Client: What chemical problem does this site pose for a nanobody?

Consultant: The target, a carboxymuconolactone decarboxylase family protein from Actinomycetota, presents a mostly helical surface where greasy side chains lie among arginines. A binder has to cover the nonpolar patches while accommodating the positive charges beside them.

Client: Here are the sequences, each numbered sequentially rather than by an antibody scheme.

Target: MGAAMAENGEKVMGRFLGAENVERGQAFLEALDPELHRYVIEFVYGQVYSGDVLDPKTRALCTVAMLACLDQQLQLAVYARSARRLGASEDEIREVLRQVAVYGGFPCAWNALATMKRALANAPDISA

Starting nanobody: EVQLVESGGGLVQAGGSLRLSCVASGIINLLEYAAWYRQPPGNERDWVATIRDDVKAYADSVKGRFTVSRDNAKNTLYLQMNSLEPEDTATYYCWDQFTDIWGQGTLVTVSS

Computed backbone of the complex, before any changes:
């Protein structure tokens, strides 16, 4: 039962972050606290992010908005790239970040726009 | 354009020391969330050490022998490697988590 949830969580994490990128941030977090890291795999990705009412692109854009409002710069960089991987254009991400100004305030919106530009500096253009 | 360049690798005898550097160019404040990885010949890339702000973490195999540090003024990440063993032979890569960019790598060879 726990093994099945862990396998699902890793699969879902790979969907959002890319299979090659799943391990890049995990070693530090696992070393810092193995139990909290297990919750990320099993609960965040194995349960919450496994829902299918929202398609993955929509879920990633919601995540971008929430992290921007919380001023969480590293996780925002991760999820800006996730949104791009899942098909969001840079313009769509920018529009989400403008909405952040309404409830997160203009400083959070400006920080988030700067973070997006920095996180996507070497990303290939995937426009049609 | 953002680039990471590792240097400081080379041939060293067991018990010796090396200091690796990773210089970031392009954008100020690169390497605030950064790590060292290594790829032994014919093997997968393994985590070595991470620095995130002031918090440092190390793989068990290098704990006590390796130290990661950062010089913000120089936008440079360091790995001080002491008491080197032949098992430390690998290509060492720096990685910036914020941009998800890797350097080209620097080879470390530790001989008996």
């Amino acid at each position: 039962m726990g093994a099945a949830m862990a396998e699902n969580g890793e699969k879902v994490m790979g969907r959002f972050l890319g299979a090659e990128n799943v391990e890049r941030g995990q070693a530090f977090l696992e070393a810092l606290d193995p139990e909290l890291h297990r919750y990320v795999i099993e609960f965040v990705y194995g349960q919450v992010y496994s829902g299918d009412v929202l398609d993955p692109k929509t879920r990633a854009l919601c995540t971008v908005a929430m992290l921007a409002c919380l001023d969480q710069q590293l996780q925002l960089a991760v999820y800006a790239r996730s949104a791009r991987r899942l098909g969001a254009s840079e313009d769509e991400i920018r529009e989400v970040l403008r909405q952040v100004a309404v409830y997160g305030g203009f400083p959070c919106a400006w920080n988030a726009l700067a973070t997006m530009k920095r996180a996507l500096a070497n990303a290939p253009d995937i426009s049609a | 354009e953002v680039q990471l360049v590792e240097s400081g690798g080379g041939l060293v005898q067991a018990g010796g020391s090396l200091r690796l550097s990773c210089v970031a160019s392009g954008i100020i404040n690169l390497l605030e969330y950064a790590a060292w990885y290594r790829q032994p010949p014919g093997n997968e890339r393994d985590w070595v050490a991470t620095i995130r702000d002031d918090v440092k973490a190390y793989a068990d195999s290098v704990k006590g022998r390796f130290t990661v540090s950062r010089d913000n003024a120089k936008n440079t990440l360091y790995l001080q490697m002491n008491s080197l063993e032949p098992e430390d032979t690998a290509t060492y890569y720096c990685w910036d988590q914020f941009t998800d960019i890797w350097g080209q790598g620097t080879l470390v060879t530790v001989s008996s």

How does this binder sit?

Consultant: All the structures and outcomes here are computed, and none has been checked by experiment. CDR2 covers the target's Phe28, CDR3 lies across its Leu74, Arg81 and Arg118, and framework aromatics meet its Arg24. Each mutant is compared with the parent, meaning the best design so far.

Client: What does Q97E do in CDR3?

Consultant: Predicted affinity is higher, and this mutant becomes the parent. Like the glutamine, Glu97 touches the target's Leu74 and hydrogen-bonds through the backbone to Arg81. It also forms a salt bridge with the target's Arg24, probably benefiting from added charge in nearly the same shape.

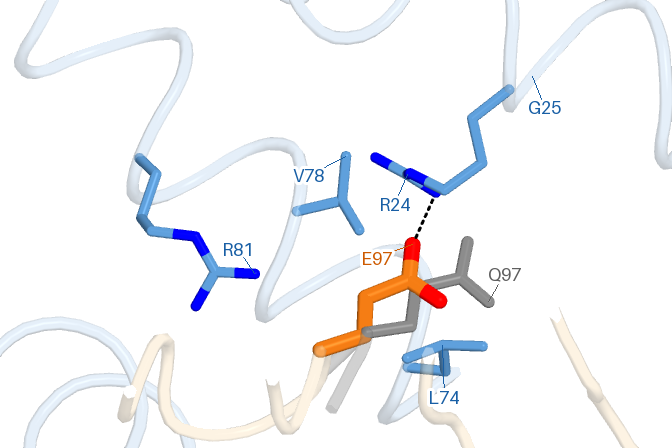
Q97E near the target's Arg24, Leu74 and Arg81, with the old side chain gray, the new one orange and target residues blue. In every panel, a dashed line is a polar contact in that particular model; the description keeps to bonds found in a majority of the models.

Client: And N29I+L30F+F98G?

Consultant: The modelled interaction gets weaker. In CDR1, neither new side chain holds a steady contact. In CDR3, Phe98 nestles among the target's Gln73, Leu74, Ala77, Thr115 and Arg118, whereas glycine only grazes the area and loses the backbone hydrogen bond to Arg81. The missing ring is the likeliest cause, though it is not isolated here.

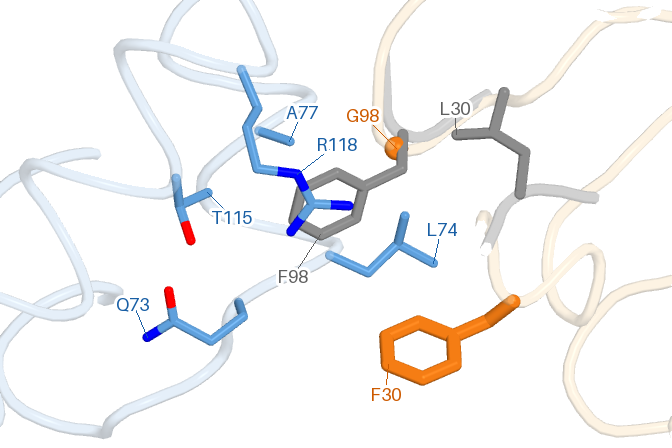
F98G and L30F, with the target's Leu74, Ala77 and Arg118.

Client: What about F98D alone?

Consultant: It is disfavored by the calculation. Asp98 keeps the backbone bond to the target's Arg81 and pairs with Arg118, but gives up the ring's packing. A salt bridge apparently cannot repay that loss.

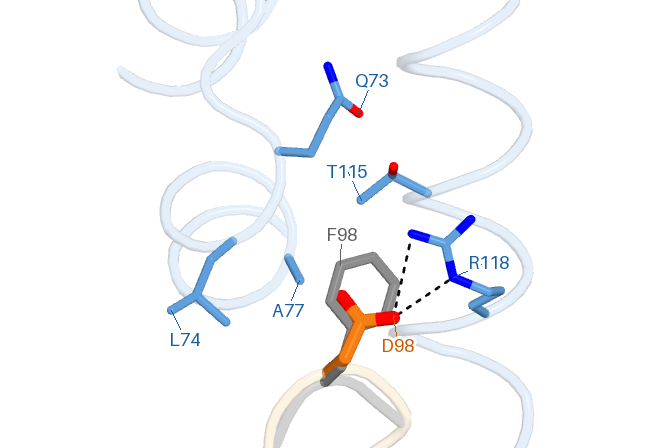
F98D among the target's Leu74, Thr115 and Arg118.

Client: How does W95D+T99L+D100E fare?

Consultant: Predicted affinity is much lower. In CDR3, Asp95 replaces tryptophan's packing against the target's Arg24 with a salt bridge, and Glu100 adds one to Arg81. Leu99 leans on the target's Arg118 instead of making a backbone bond to Asn122, while the binder's Glu97 leaves Leu74. Lost packing may outweigh the new charge pairs.

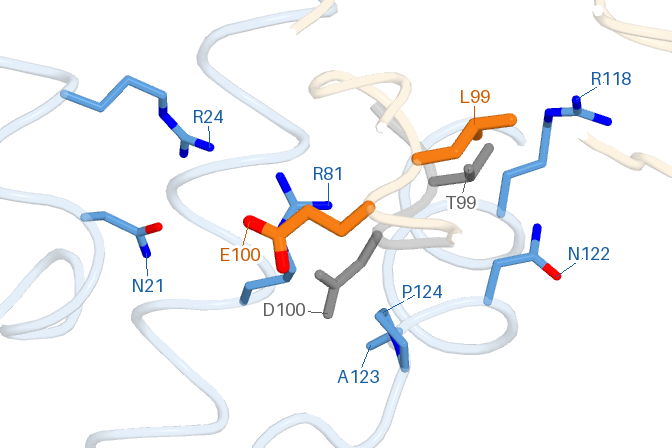
D100E and T99L near the target's Arg81, Arg118 and Asn122.

Client: What happens with T50Q in CDR2?

Consultant: The predicted effect is negative. Gln50 retains threonine's contact with the target's Arg24 and adds a hydrogen bond to it, so the contacts do not explain the result.

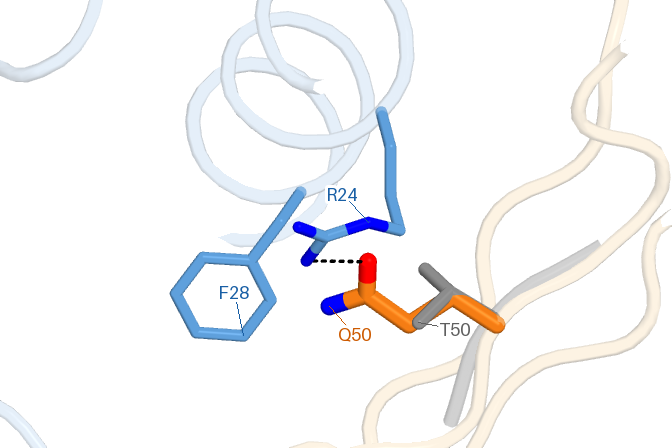
T50Q beside the target's Arg24 and Phe28.

Client: And F98H?

Consultant: It is predicted to diminish binding. Histidine still meets the target's Gln73 and Leu74, but loses Ala77, Thr115, Arg118 and the backbone bond to Arg81. A smaller, more polar ring seems to fill this spot poorly.

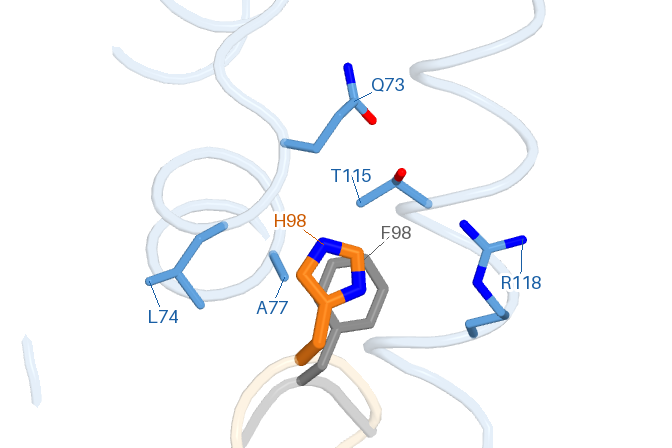
F98H with the target's Gln73, Leu74 and Ala77.

Client: What of T50F+R52Y+A57V, all in CDR2?

Consultant: The modelled interaction gets stronger, making this the new parent. Phe50 and Val57 both reach the target's Phe28 while keeping their predecessors' contacts, with Arg24 and Ala27 respectively. Tyr52 spans the target's Phe28 and Leu74 as arginine does, without the charge. Elsewhere, the binder's Glu97 gains Val78, and its Val55 leaves Ala31 and Leu32. Better nonpolar coverage of Phe28 plausibly helps, but the credit belongs to the set.

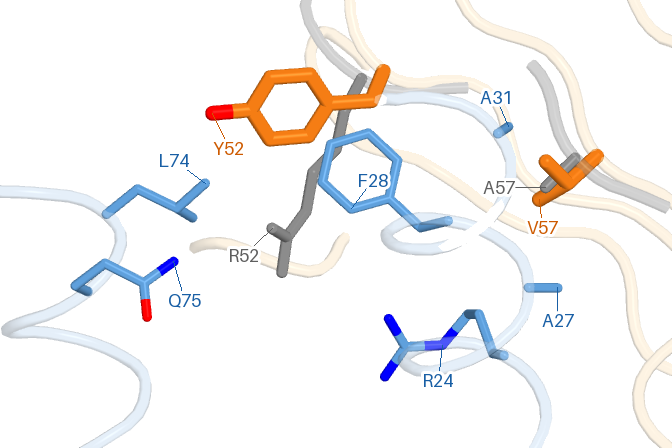
R52Y and A57V around the target's Ala27, Phe28 and Leu74.

Client: How about D53L+K56P+F98L?

Consultant: The calculation strongly disfavors it. CDR2 positions 53 and 56 have no steady target contact before or after. Leu98 keeps the target's Leu74, Arg118 and Arg81 but loses Gln73, Ala77 and Thr115. The binder's Val55 also slips off Phe28, and its Asp46 approaches the like-charged Glu23, although its Asp100 gains a backbone bond to Asn122. Reduced packing and a proline-strained loop could both contribute.

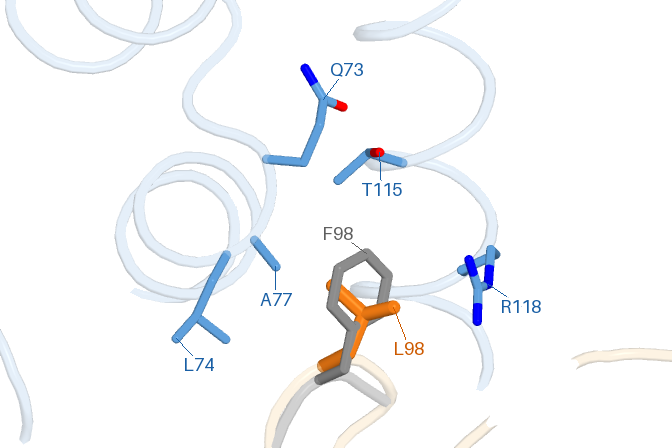
F98L among the target's Leu74, Thr115 and Arg118.

Client: And N29D+L30S+D53L?

Consultant: This one is predicted to boost binding and takes over as parent. In CDR1, Asp29 forms a salt bridge with the target's Arg118, where asparagine has no steady partner, and the binder's Ile27 gains a backbone bond to that arginine. Ser30 drops leucine's faint touch on it, and Leu53 makes no steady contact. Firmer CDR1 anchoring may be the reason, though no mutation is isolated.

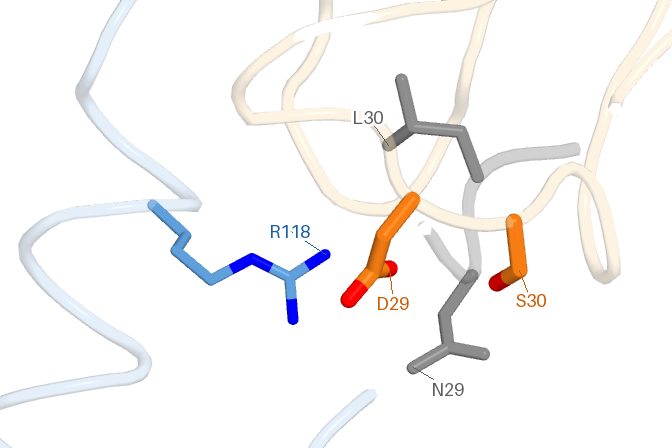
N29D and L30S near the target's Arg118.

Client: What does D29E do?

Consultant: Predicted affinity is essentially unchanged, so the parent keeps Asp29. The longer glutamate has no steady contact with the target's Arg118, which suggests that this salt bridge is worth little by itself.

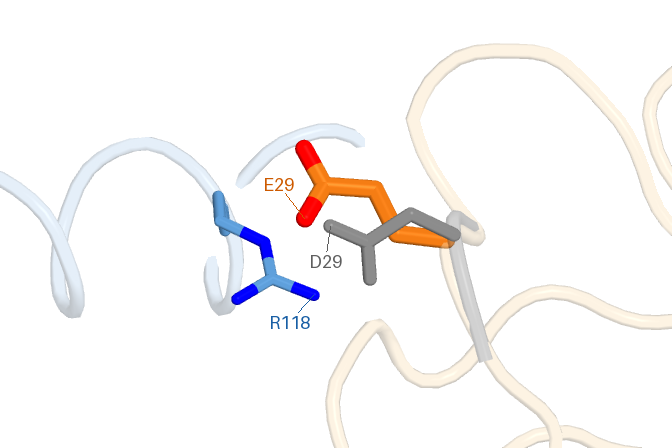
D29E with the target's Arg118.

Client: What about D29S+Y52M+V55W?

Consultant: The modelled interaction gets far weaker. The target's Arg118 loses both the salt bridge from position 29 and the backbone bond from the binder's Ile27. Met52 keeps the target's Phe28 but not Leu74, while Trp55 adds Leu32 to its Phe28 contact. Given D29E, the lost salt bridge alone is unlikely to account for this.

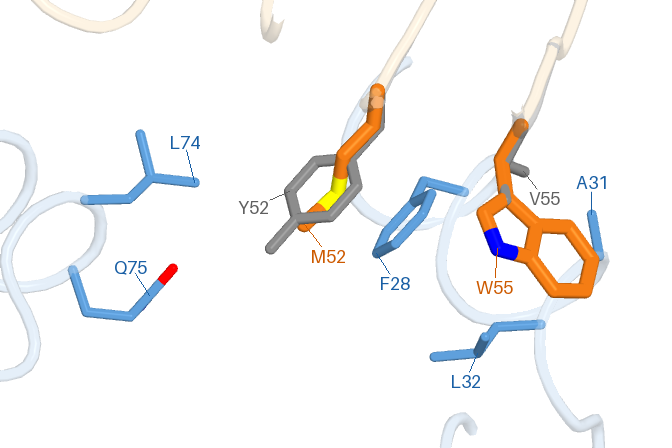
V55W and Y52M beside the target's Phe28, Leu32 and Leu74.

Client: And Y33A+F50T+K56A?

Consultant: Predicted affinity is lower. Back as threonine, position 50 touches the target's Arg24 but not Phe28. Ala33 in CDR1 still reaches the target's Leu74, and position 56 stays out of contact. The framework's Tyr37 also loses its hydrogen bond to the backbone of the target's Glu20. Removing two aromatic rings probably leaves the hydrophobic patch less covered.

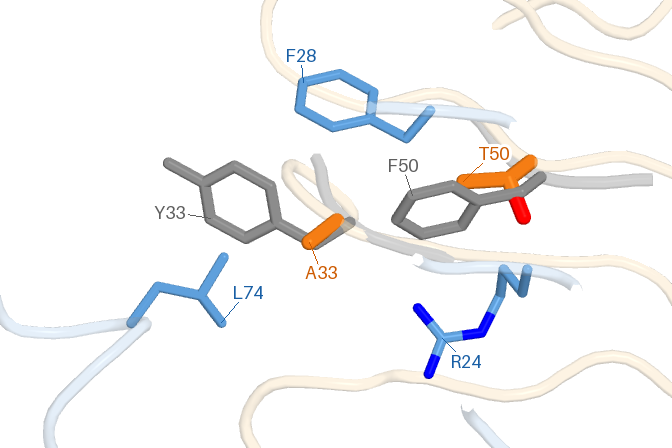
F50T and Y33A with the target's Arg24, Phe28 and Leu74.

Client: How does F50L+Y52V+V55I come out?

Consultant: The predicted effect is negative. All three still touch the target's Phe28, and Leu50 keeps Arg24, but Val52 falls short of Leu74. The binder's Glu97 loses Val78, while its Thr99 gains Arg118. Hydrophobicity alone seems insufficient here; the reach and flat faces of the rings may matter.

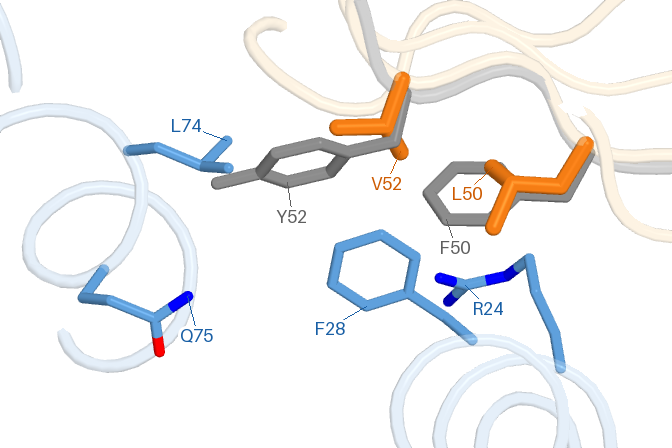
F50L and Y52V against the target's Arg24, Phe28 and Leu74.

Client: What about T99Y in CDR3?

Consultant: It is predicted to diminish binding. Threonine only brushes the target, whereas tyrosine settles against Arg118. That arginine loses its bonds to the binder's Ile27 and Asp29, so the ring appears to compete with CDR1.

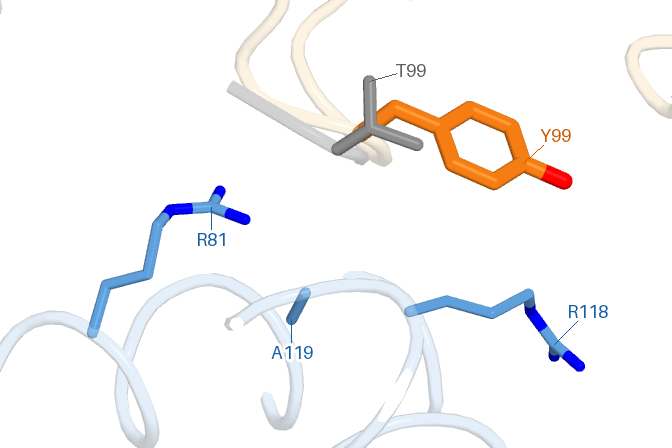
T99Y near the target's Arg81, Arg118 and Ala119.

Client: And I27V+W95Y+T99E?

Consultant: Predicted affinity drops sharply. Glu99 gains packing and a salt bridge with the target's Arg118, but Val27 loses the backbone bond to it, and Tyr95 only skims Arg24. The binder's Glu97 and Phe98 also lose Leu74 and Thr115, respectively. The new charge pair seems too little to offset a generally looser fit.

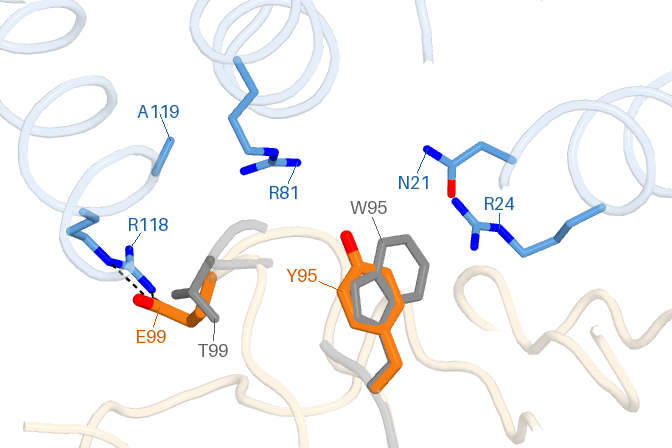
T99E and W95Y with the target's Arg24 and Arg118.

Client: What does V57L do in CDR2?

Consultant: The modelled interaction gets much weaker. Leu57 keeps the target's Phe28 but trades Ala27 for Ala31 and Leu32, and the whole binder shifts. Despite new packing by its Tyr37, Trp47 and Phe50, hydrogen bonds are lost from Tyr37 to the target's Glu20 and Arg24, and from Ile27 to Arg118. Leucine is probably too long to fit the parent's pose.

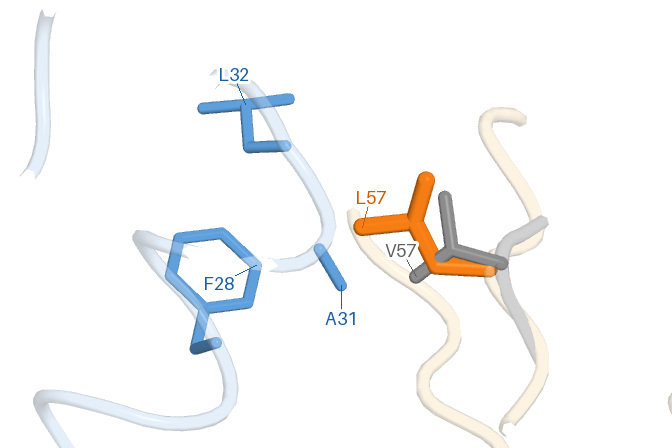
V57L by the target's Phe28, Ala31 and Leu32, with the old binder laid onto the new pose.

Client: And E97D?

Consultant: The calculation disfavors it. Asp97 forms salt bridges with the target's Arg24 and Arg81 and keeps the backbone bond, but no longer touches Leu74 or Val78. Glutamate's extra methylene apparently lets it supply both charge and packing.

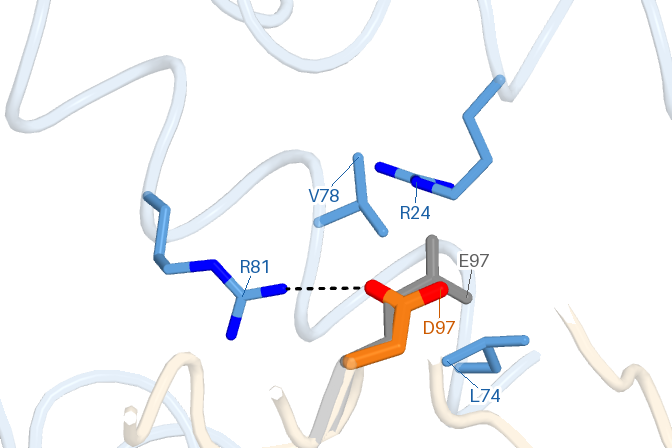
E97D among the target's Arg24, Leu74, Val78 and Arg81.

Client: How about Y33I+Y52T+V57F?

Consultant: The predicted effect is strongly negative, and the binder cannot be placed reliably, so its new contacts are unknown. In the parent, these positions cover the target's Leu74, Phe28 and Ala27. Removing two tyrosines while enlarging position 57 might spoil that fit.

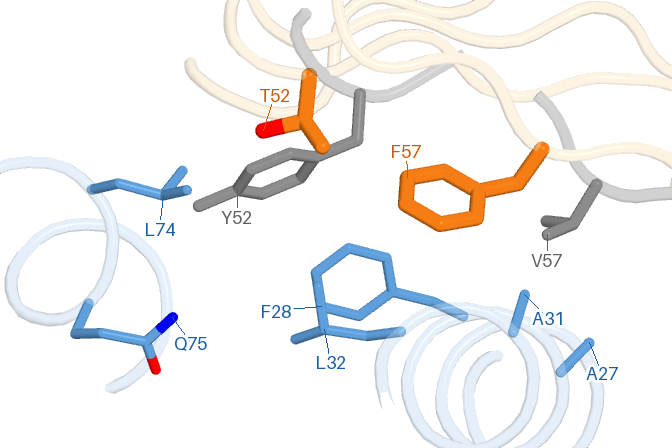
V57F and Y52T with the target's Ala27, Phe28 and Leu74.

Client: What does I27D do in CDR1?

Consultant: The predicted effect is neutral, and the parent keeps Ile27. Either residue hydrogen-bonds to the target's Arg118 through the backbone, which may be why the swap matters so little.

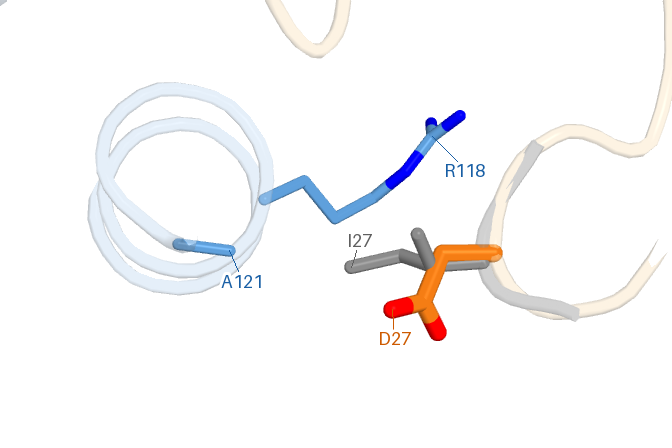
I27D near the target's Arg118 and Ala121.

Client: Which design is best overall?

Consultant: The one carrying Q97E, T50F+R52Y+A57V and N29D+L30S+D53L. Its predicted affinity is far higher than the starting nanobody's, and its interface is modelled with confidence.

Final nanobody: EVQLVESGGGLVQAGGSLRLSCVASGIIDSLEYAAWYRQPPGNERDWVAFIYLDVKVYADSVKGRFTVSRDNAKNTLYLQMNSLEPEDTATYYCWDEFTDIWGQGTLVTVSS

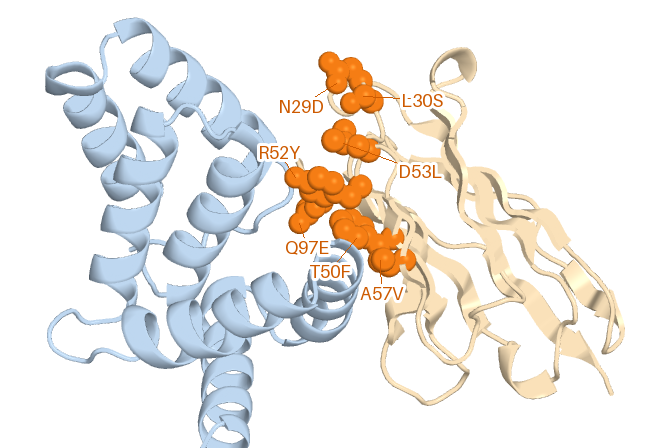
The final complex, with the target pale blue, the binder pale orange and side chains that differ from the start as orange spheres.

Client: So what does this target want from a binder?

Consultant: The predictions favor close nonpolar packing, with charge added where it preserves that packing. On the binder, the clearest cases are phenylalanine at 98, filling the space between the target's Leu74, Ala77, Thr115 and Arg118, and glutamate at 97, pairing with Arg24 while touching Leu74 and Val78.

Around the target's Phe28 and Leu74, they favor aromatics at binder positions 33, 50 and 52, with compact valine at 57, although evidence for those rings comes from combined mutations. The same caveat applies to keeping Trp95 against the target's Arg24. The binder's Tyr37 and position 27 backbone supply hydrogen bonds, while its side chains at 27 and 29 show some tolerance.

The calculations argue against smaller or polar replacements at 98, shortening the acid at 97, glutamine at 50, and extra bulk at 57 or 99. Above all, they disfavor giving up packing to gain a salt bridge.